Side chains at the interface of a minibinder and a DUF7716 protein

The starting design is a helical minibinder of 94 residues, modelled against a DUF7716 domain-containing protein from Gammaproteobacteria. All structures and binding outcomes here are computed rather than measured.

Target sequence: MNITSFFGQPESLLCWIGKCIEQPGLSYWLVYQDLAEGESLQLTTPLFPIVNDMRDLSDAEIDAFEDGLSRNDYSYLLNTDQIEDVIYNLKQQKAQPSEQELLEAIIFYYERDAFIDI

Starting design: MSPELEEFIRELERYAKGFAARIRELFERAGIEDLEKAKEVHAVYLLVKLSAPRGEEIEEVADAFLEALREEGVEGLRELLEEYRRRREERERR

Folding the sequences together gives this model.
């Protein structure tokens, strides 16, 4: 599968956070180019949008999608619904979280399958 | 755990960071030793997380997933996925 043919124009993680705040209800899967060893996601990390309805794929089709990403040195991050949920959860804890606090919450959710407690 | 499965998990830990802490635990708690089954479970887990009703705690989704896997195997996971998809589709049609 030529996975990169499904990529839209990349925008930074910070830009996607802003879109999720300003325009809730977006429906994109977000993918990033694999990071070098020792690097972590940053607000500047480019995220490539993909068709949201990937949720209707079979498990075999999702496995092929992830294999295609891996073979091309990309990784799936989260979809925009999940980012919206993280932002909402964090704002229930602190009304005006900083950009770095938003990043930390997104990384925590991505890595732990849980919302962060601050 | 087979060498092929261990290699797959290590690759996931390097390149699929959102699953790193959970994926090894998930496979160990579920007793998964076969690579093909591990890939299938991983793919279904991703779909279940993405299809779960909004507002539900993600930790509760993970727990429901592990329970379905233990009780009914991969078929139980697919039934859970279909239920979440149905609920999400009904909400989106309104």
């Amino acid at each position: 599968m030529n996975i990169t043919s499904f990529f839209g124009q990349p925008e930074s993680l910070l830009c996607w956070i802003g879109k999720c705040i300003e325009q809730p209800g977006l429906s994109y899967w977000l993918v990033y180019q694999d990071l070098a060893e020792g690097e972590s996601l940053q607000l500047t990390t480019p995220l490539f949008p993909i068709v949201n309805d990937m949720r209707d794929l079979s498990d075999a089709e999702i496995d092929a999608f992830e294999d295609g990403l891996s073979r091309n040195d990309y990784s799936y991050l989260l979809n925009t619904d999940q980012i919206e949920d993280v932002i909402y959860n964090l704002k229930q804890q602190k009304a005006q979280p900083s950009e770095q606090e938003l990043l930390e919450a997104i990384i925590f959710y991505y890595e732990r399958d849980a919302f962060i407690d601050i | 755990m087979s060498p092929e499965l261990e290699e797959f998990i290590r690759e996931l830990e390097r390149y699929a960071k959102g699953f790193a802490a959970r994926i090894r635990e998930l496979f160990e708690r579920a007793g998964i030793e076969d690579l093909e089954k591990a890939k299938e479970v991983h793919a279904v887990y991703l779909l279940v997380k993405l299809s779960a009703p909004r507002g539900e705690e993600i930790e509760e989704v993970a727990d429901a997933f592990l329970e379905a896997l233990r009780e009914e195997g991969v078929e139980g996971l697919r039934e859970l996925l279909e239920e979440y998809r149905r609920r999400r589709e009904e909400r989106e049609r309104r």

The binder's third helix lays Leu46, Leu47 and Leu50 against a target patch that includes Trp29, Ile62 and Tyr76. Much of the surrounding surface is acidic. Binder Lys49 pairs with target Asp113, binder Arg78 with target Asp59, and binder Arg54 with target Asp81, Glu84 and Asp85. Each trial makes substitutions in the current lead, the best binder so far, and is compared with it.

Would the variant with R85K and E92R be preferred over the starting design for engaging the target? No, the starting design is predicted to bind better. In the binder's fifth helix, Arg85 hydrogen-bonds to the backbone of target Arg55 and Leu57, while Glu92 forms a salt bridge with that same Arg55. Lysine offers fewer hydrogen bonds, and the charge reversal could turn attraction into repulsion. Either may matter, but the variant cannot be placed reliably, so its contacts are unknown.

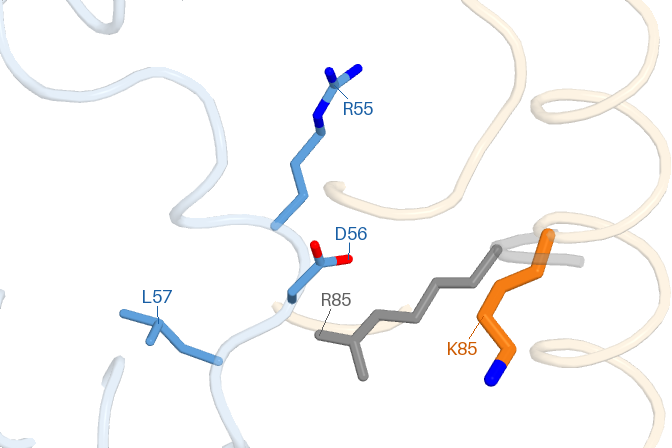
R85K overlaid on the lead's pose near target Arg55, Asp56 and Leu57, with the old side chain gray, the new one orange and target residues blue. These views use one predicted model apiece and draw its polar contacts as dashes; a bond that most other predictions lack is treated as absent in the text.

Do L46K and L47A reduce how well the binder holds onto the target? Yes, the predicted hold is reduced, and no dependable pose emerges. In the lead, these third-helix leucines rest on target Tyr76 and Ile62, respectively. Charging one and shortening the other probably costs hydrophobic contact, though their effects cannot be separated here.

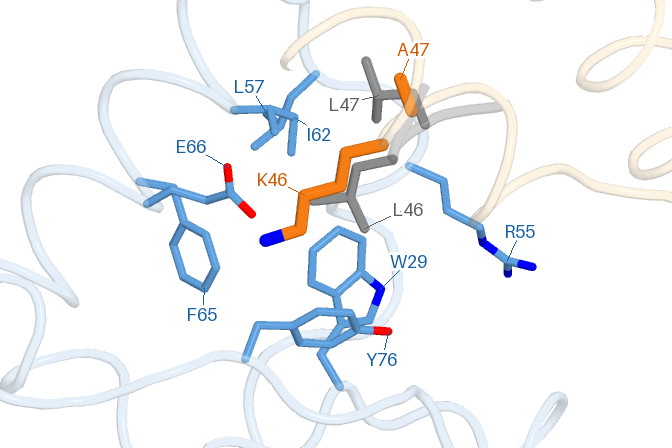
L46K and L47A overlaid on the lead's pose, with target residues including Trp29, Ile62 and Tyr76.

Is L50D with E57G a gain-of-affinity pair? No, it reduces predicted affinity and leaves the binder's position uncertain. Binder Leu50 lies against target Trp29, Arg55 and Asn79, whereas binder Glu57, in a loop, only grazes target Phe115. A short, charged aspartate seems a poor partner for the tryptophan ring, and glycine may also loosen the loop.

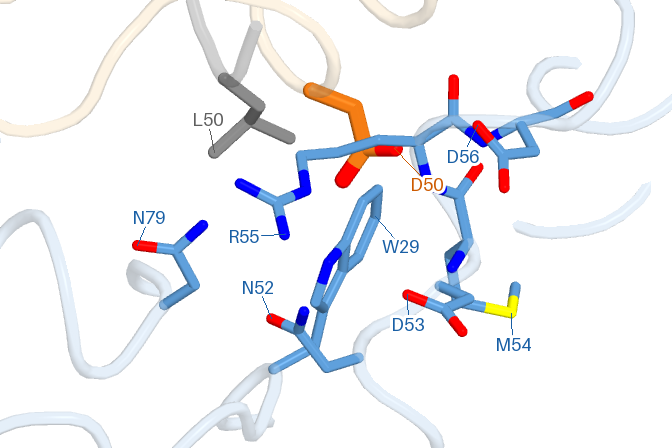
L50D overlaid on the lead's pose, with target residues including Trp29, Arg55 and Asn79.

Should we worry that H42D and E57L might harm binding? Yes, binding is predicted to worsen, with no trustworthy model of the complex. His42, on the binder's third helix, hydrogen-bonds to target Glu66, so aspartate would put one acid beside another. That is a plausible cause, although the new leucine in the binder's loop may contribute.

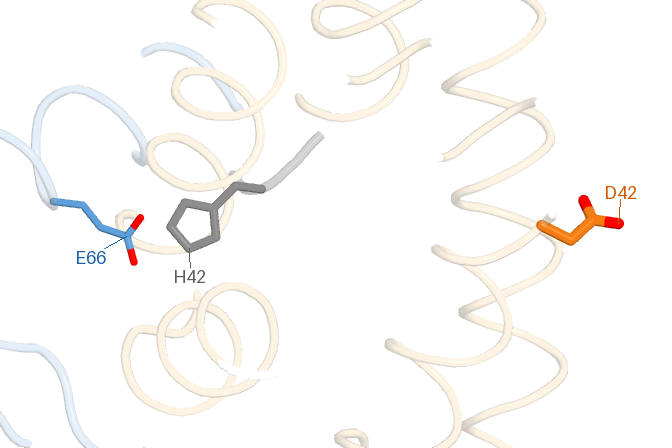
H42D overlaid on the lead's pose beside target Glu66.

Is the binder worse after A16L and G18M than the current lead is? Yes, it is expected to bind worse, and its placement becomes doubtful. Binder Ala16, in a loop, brushes target Tyr110, and binder Gly18, in the second helix, lightly meets target Tyr110, Glu111 and Asp113. There may be too little room for a large side chain at one or both positions.

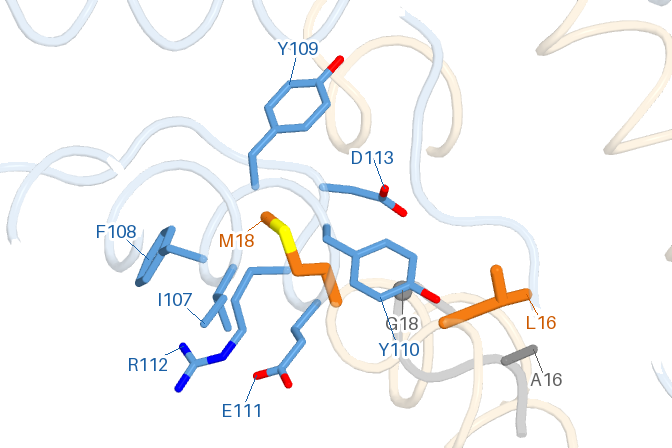
A16L and G18M overlaid on the lead's pose, along the target stretch from Ile107 to Asp113.

Would the A43R variant be preferred over the current lead? No, the two are predicted to bind about equally well. The new arginine, on the third helix, keeps alanine's contacts with target Asp59 and Ile62 and adds salt bridges to target Asp59 and Asp63. Meanwhile, binder Arg85 loses its hydrogen bond to the backbone of target Leu57. That loss, or the cost of drawing charges out of water, may offset the new pairs. The substitution is set aside.

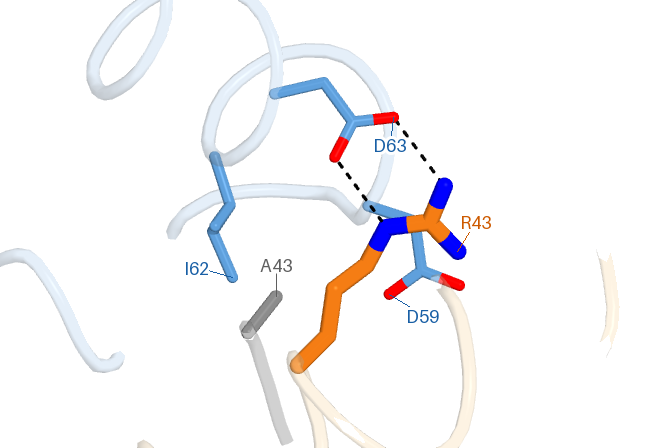
A43R with target Asp59, Ile62 and Asp63.

Does L46N loosen the binder's hold on the target? Yes, the modelled hold is weaker, and the variant has no well-defined placement. Asparagine is close to leucine in size but polar, which suggests that target Tyr76 prefers a nonpolar neighbor. The earlier result with lysine here fits that reading.

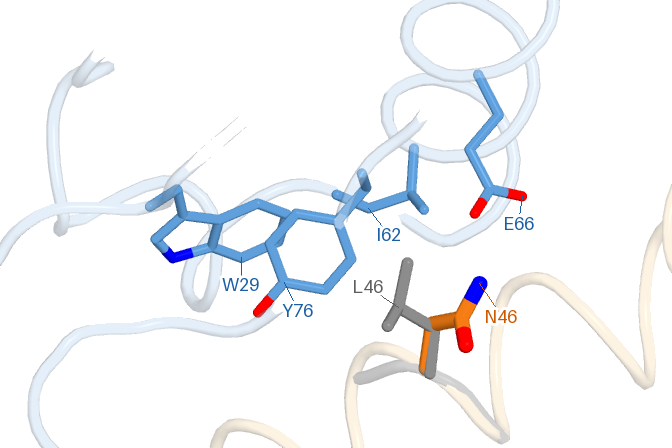
L46N overlaid on the lead's pose near target Trp29, Ile62, Glu66 and Tyr76.

Do V44Y and L50I bring a gain in affinity? No, computed affinity falls and the docking is unclear. Binder Val44, on the third helix, sits against target Asp59, where tyrosine may be too bulky. Isoleucine keeps binder position 50 hydrophobic but branches closer to the backbone, which could alter its fit against target Trp29. Neither substitution can be singled out.

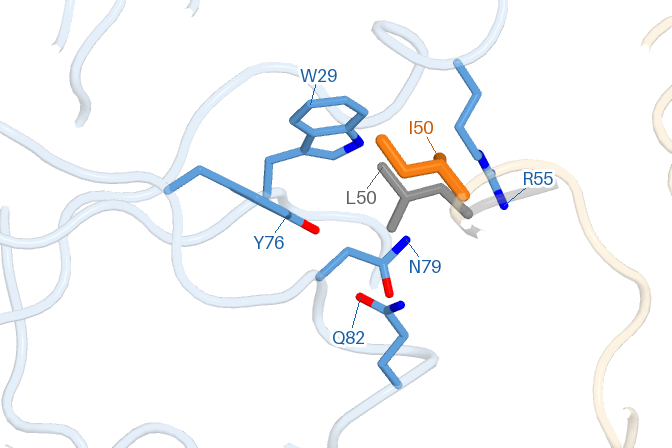
L50I overlaid on the lead's pose, with target residues including Trp29, Arg55 and Asn79.

Is there reason to fear for binding with A21Y and L50Q? Yes, binding is predicted to worsen, and no reliable arrangement is found. Ala21, in the binder's second helix, has no consistent contact with the target, though tyrosine there could disturb the binder's own fold. Glutamine at binder position 50 would bring a polar amide to the spot where leucine covers target Trp29.

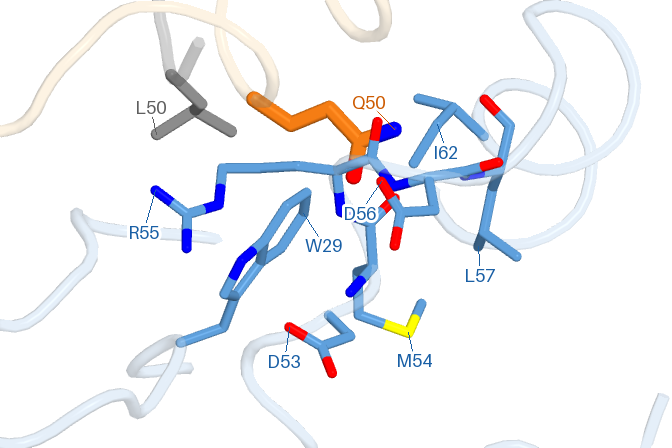
L50Q overlaid on the lead's pose, with target residues including Trp29, Arg55 and Ile62.

Is the binder worse after E40N? Yes, it is predicted to bind worse, and its pose is unresolved. Glu40, on the binder's third helix, lies close to target Asp59, so removing its negative charge might have been expected to help. The contacts do not explain this result.

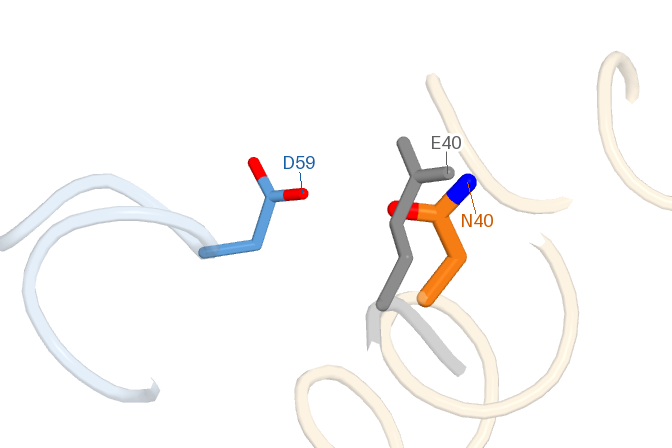
E40N overlaid on the lead's pose beside target Asp59.

Is L50N something we would regret ordering? Probably, since predicted binding gets worse and the binder cannot be positioned with confidence. This trial changes binder Leu50 alone, and a small polar amide seems unable to replace its packing against target Trp29, Arg55 and Asn79. The paired trials with aspartate, isoleucine and glutamine are consistent with a need for both leucine's shape and its hydrophobicity.

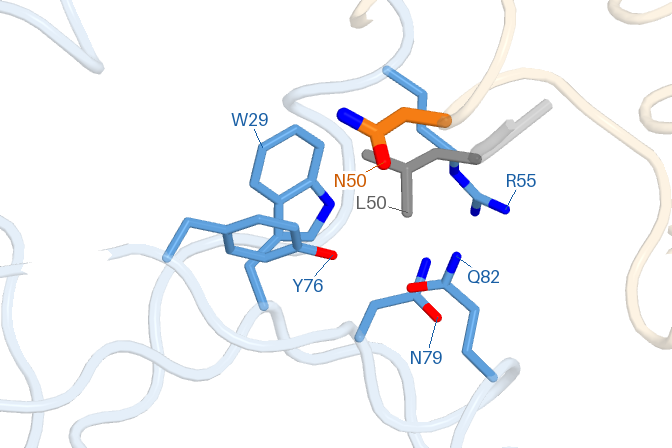
L50N overlaid on the lead's pose, with target residues including Trp29, Arg55 and Asn79.

Would the variant with L46K and E92W be preferred for engaging the target? No, the current lead is predicted to bind better, and the variant's contacts are too uncertain to read. Lysine again replaces the leucine beside target Tyr76, while tryptophan cannot make the salt bridge from binder Glu92 to target Arg55. Either loss could account for the result.

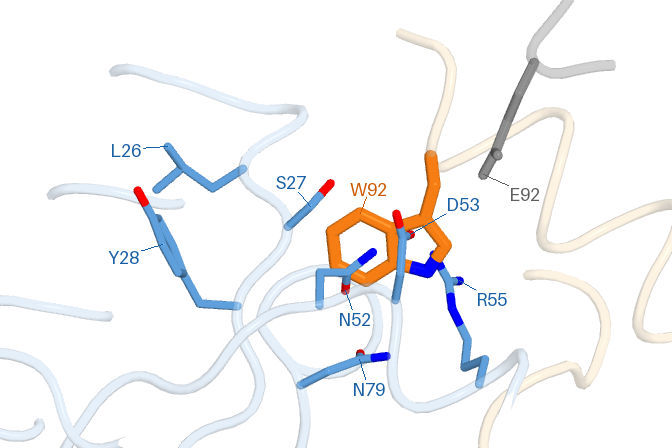
E92W overlaid on the lead's pose, with target residues including Tyr28, Asp53 and Arg55.

Does L47H reduce how well the binder holds on? Yes, the computed hold is reduced, without a settled pose. Binder Leu47 meets target Ile62 in a contact between two aliphatic side chains. Histidine's flat, polar ring is probably a poorer match for that surface.

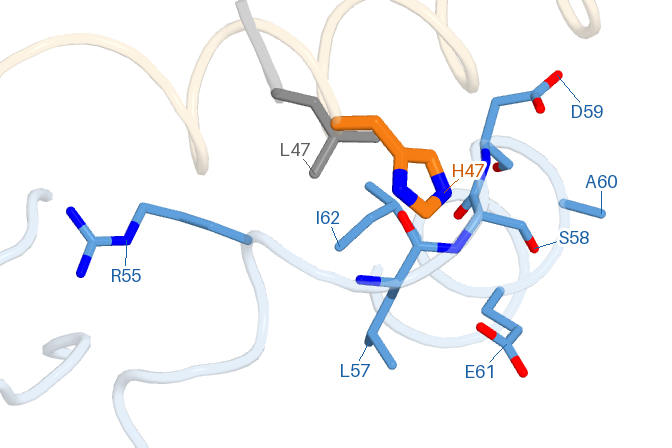
L47H overlaid on the lead's pose, with target residues including Arg55, Leu57 and Ile62.

Is I58V a gain-of-affinity substitution? No, predicted affinity is essentially unchanged. Valine, on the binder's fourth helix, retains isoleucine's contacts with target Tyr109, Asp113 and Ala114, so the extra carbon appears dispensable. The backbones of binder Gly18 and Phe19 gain hydrogen bonds to target Glu111 and Asp113, respectively, with no evident net benefit. The starting design remains the current lead.

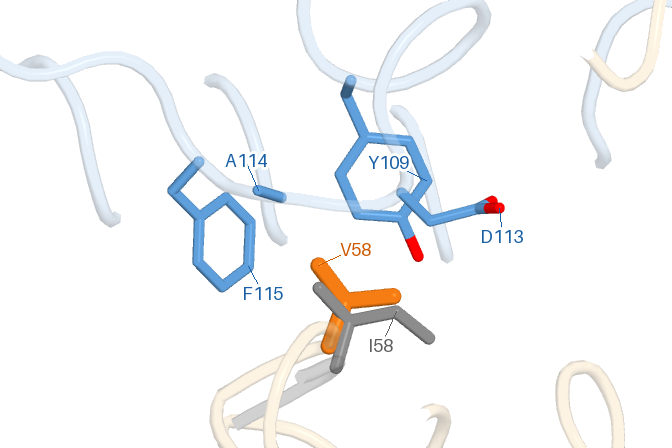
I58V with target Tyr109, Asp113, Ala114 and Phe115.

Should we worry that A16G and A43R might harm binding? No, binding is predicted to improve greatly, and this variant becomes the current lead. Binder Gly16 only brushes target Tyr110, as alanine does, and binder Arg43 again bridges to target Asp59 and Asp63. Elsewhere, binder Arg14 gains a salt bridge to target Asp34, a contact with target Ser70 and a hydrogen bond to the backbone of target Tyr74. Binder Glu40 no longer sits close to target Asp59, while binder Tyr45 and Arg85 lose their hydrogen bonds to target Asp113 and Leu57, respectively.

Because A43R alone makes little difference, the gain appears to need Gly16, either by itself or together with the arginine. Glycine allows backbone angles that alanine disfavors, which may let the neighboring first helix bring Arg14 onto the target.

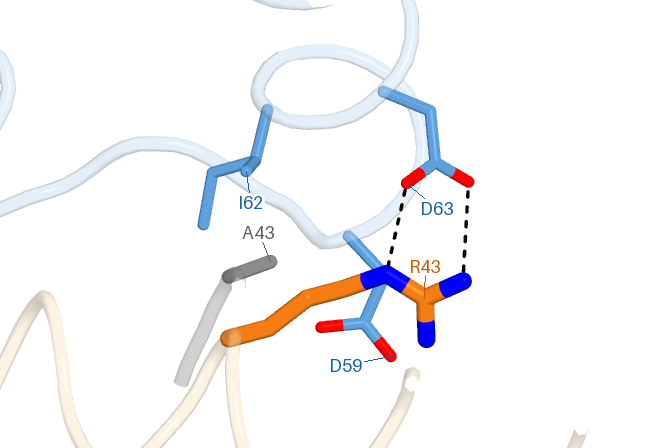
A43R beside target Asp59, Ile62 and Asp63.

Is the binder worse after G16I than the current lead is? Yes, it is predicted to bind far worse, with no credible pose. Binder Gly16 makes only slight contact with target Tyr110, so lost packing is an unlikely cause. A bulky, branched isoleucine may crowd the target or restrict the loop, in keeping with the earlier variant that has leucine here. Glycine stays.

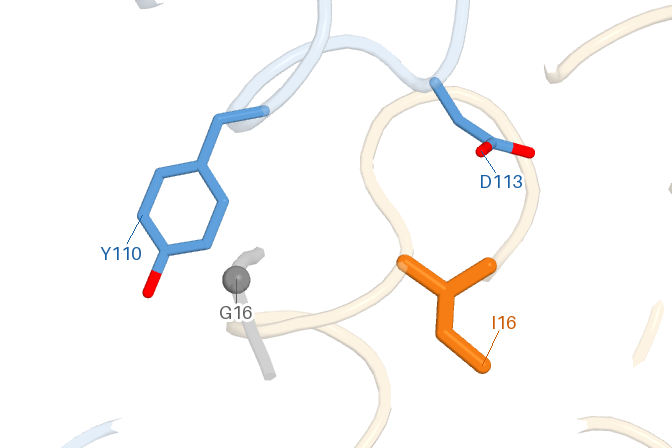
G16I overlaid on the lead's pose near target Tyr110 and Asp113.

Is I58A something we would regret ordering? No, it improves predicted binding and is carried forward. Binder Ile58 touches target Tyr109, Asp113 and Ala114, whereas alanine keeps only the contact with Asp113. Reduced contact does not itself explain a gain. A smaller side chain may let nearby parts of the binder settle closer, although the more modest trim to valine makes no clear difference in the starting design.

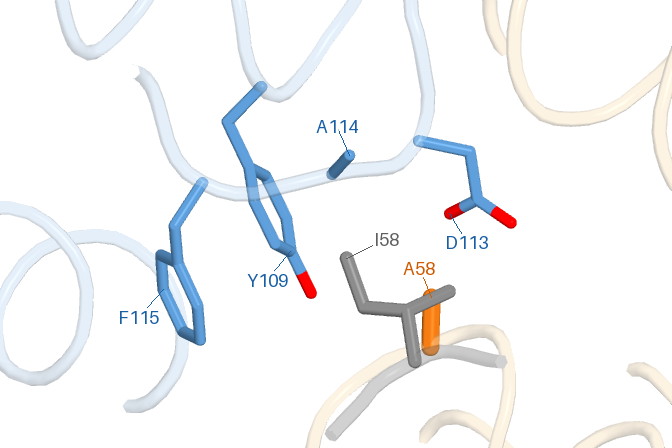
I58A with target Tyr109, Asp113, Ala114 and Phe115.

The best design overall carries A16G, A43R and I58A. It is predicted to bind far better than the starting design, and its interface is modelled with confidence.

Final design: MSPELEEFIRELERYGKGFAARIRELFERAGIEDLEKAKEVHRVYLLVKLSAPRGEEAEEVADAFLEALREEGVEGLRELLEEYRRRREERERR

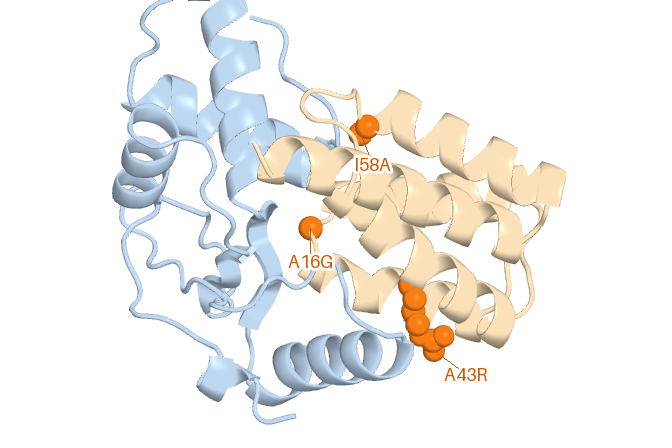
The whole final complex, with the target pale blue, the binder pale orange and the side chains that differ from the start as orange spheres.

For this target, the predictions favor a hydrophobic center on the binder's third helix. In the final model, binder Leu47 lies against target Ile62 and Arg55, and binder Leu50 against target Trp29 and Arg55. Leucine is also favored at binder position 46, although it is not among the main final contacts. A single polar replacement at any of these three positions weakens predicted binding.

Around that center, the favored design meets the target's acids with basic side chains. Binder Arg14 pairs with target Asp34, binder Arg22 and Lys49 with target Asp113, binder Arg43 with target Asp63, binder Arg78 with target Asp59, and binder Arg85 with target Asp56. Binder Arg54 engages the target cluster of Asp81, Glu84 and Asp85. Binder Tyr15 and His42 hydrogen-bond to target Glu66, and binder Glu92 supplies an acid for target Arg55. Charge alone is an incomplete guide, since adding Arg43 by itself brings no predicted gain and replacing binder Glu40 with asparagine brings a loss.

Facing the target stretch from Tyr109 to Asp113, the predictions favor small binder residues: glycine at 16 and alanine at 58, alongside the retained Gly18, whose backbone hydrogen-bonds to the target's. They argue against bulk at position 16, against polar groups in place of the central leucines and, less certainly because those substitutions come in pairs, against an acid at position 42 or the loss of the acid at position 92.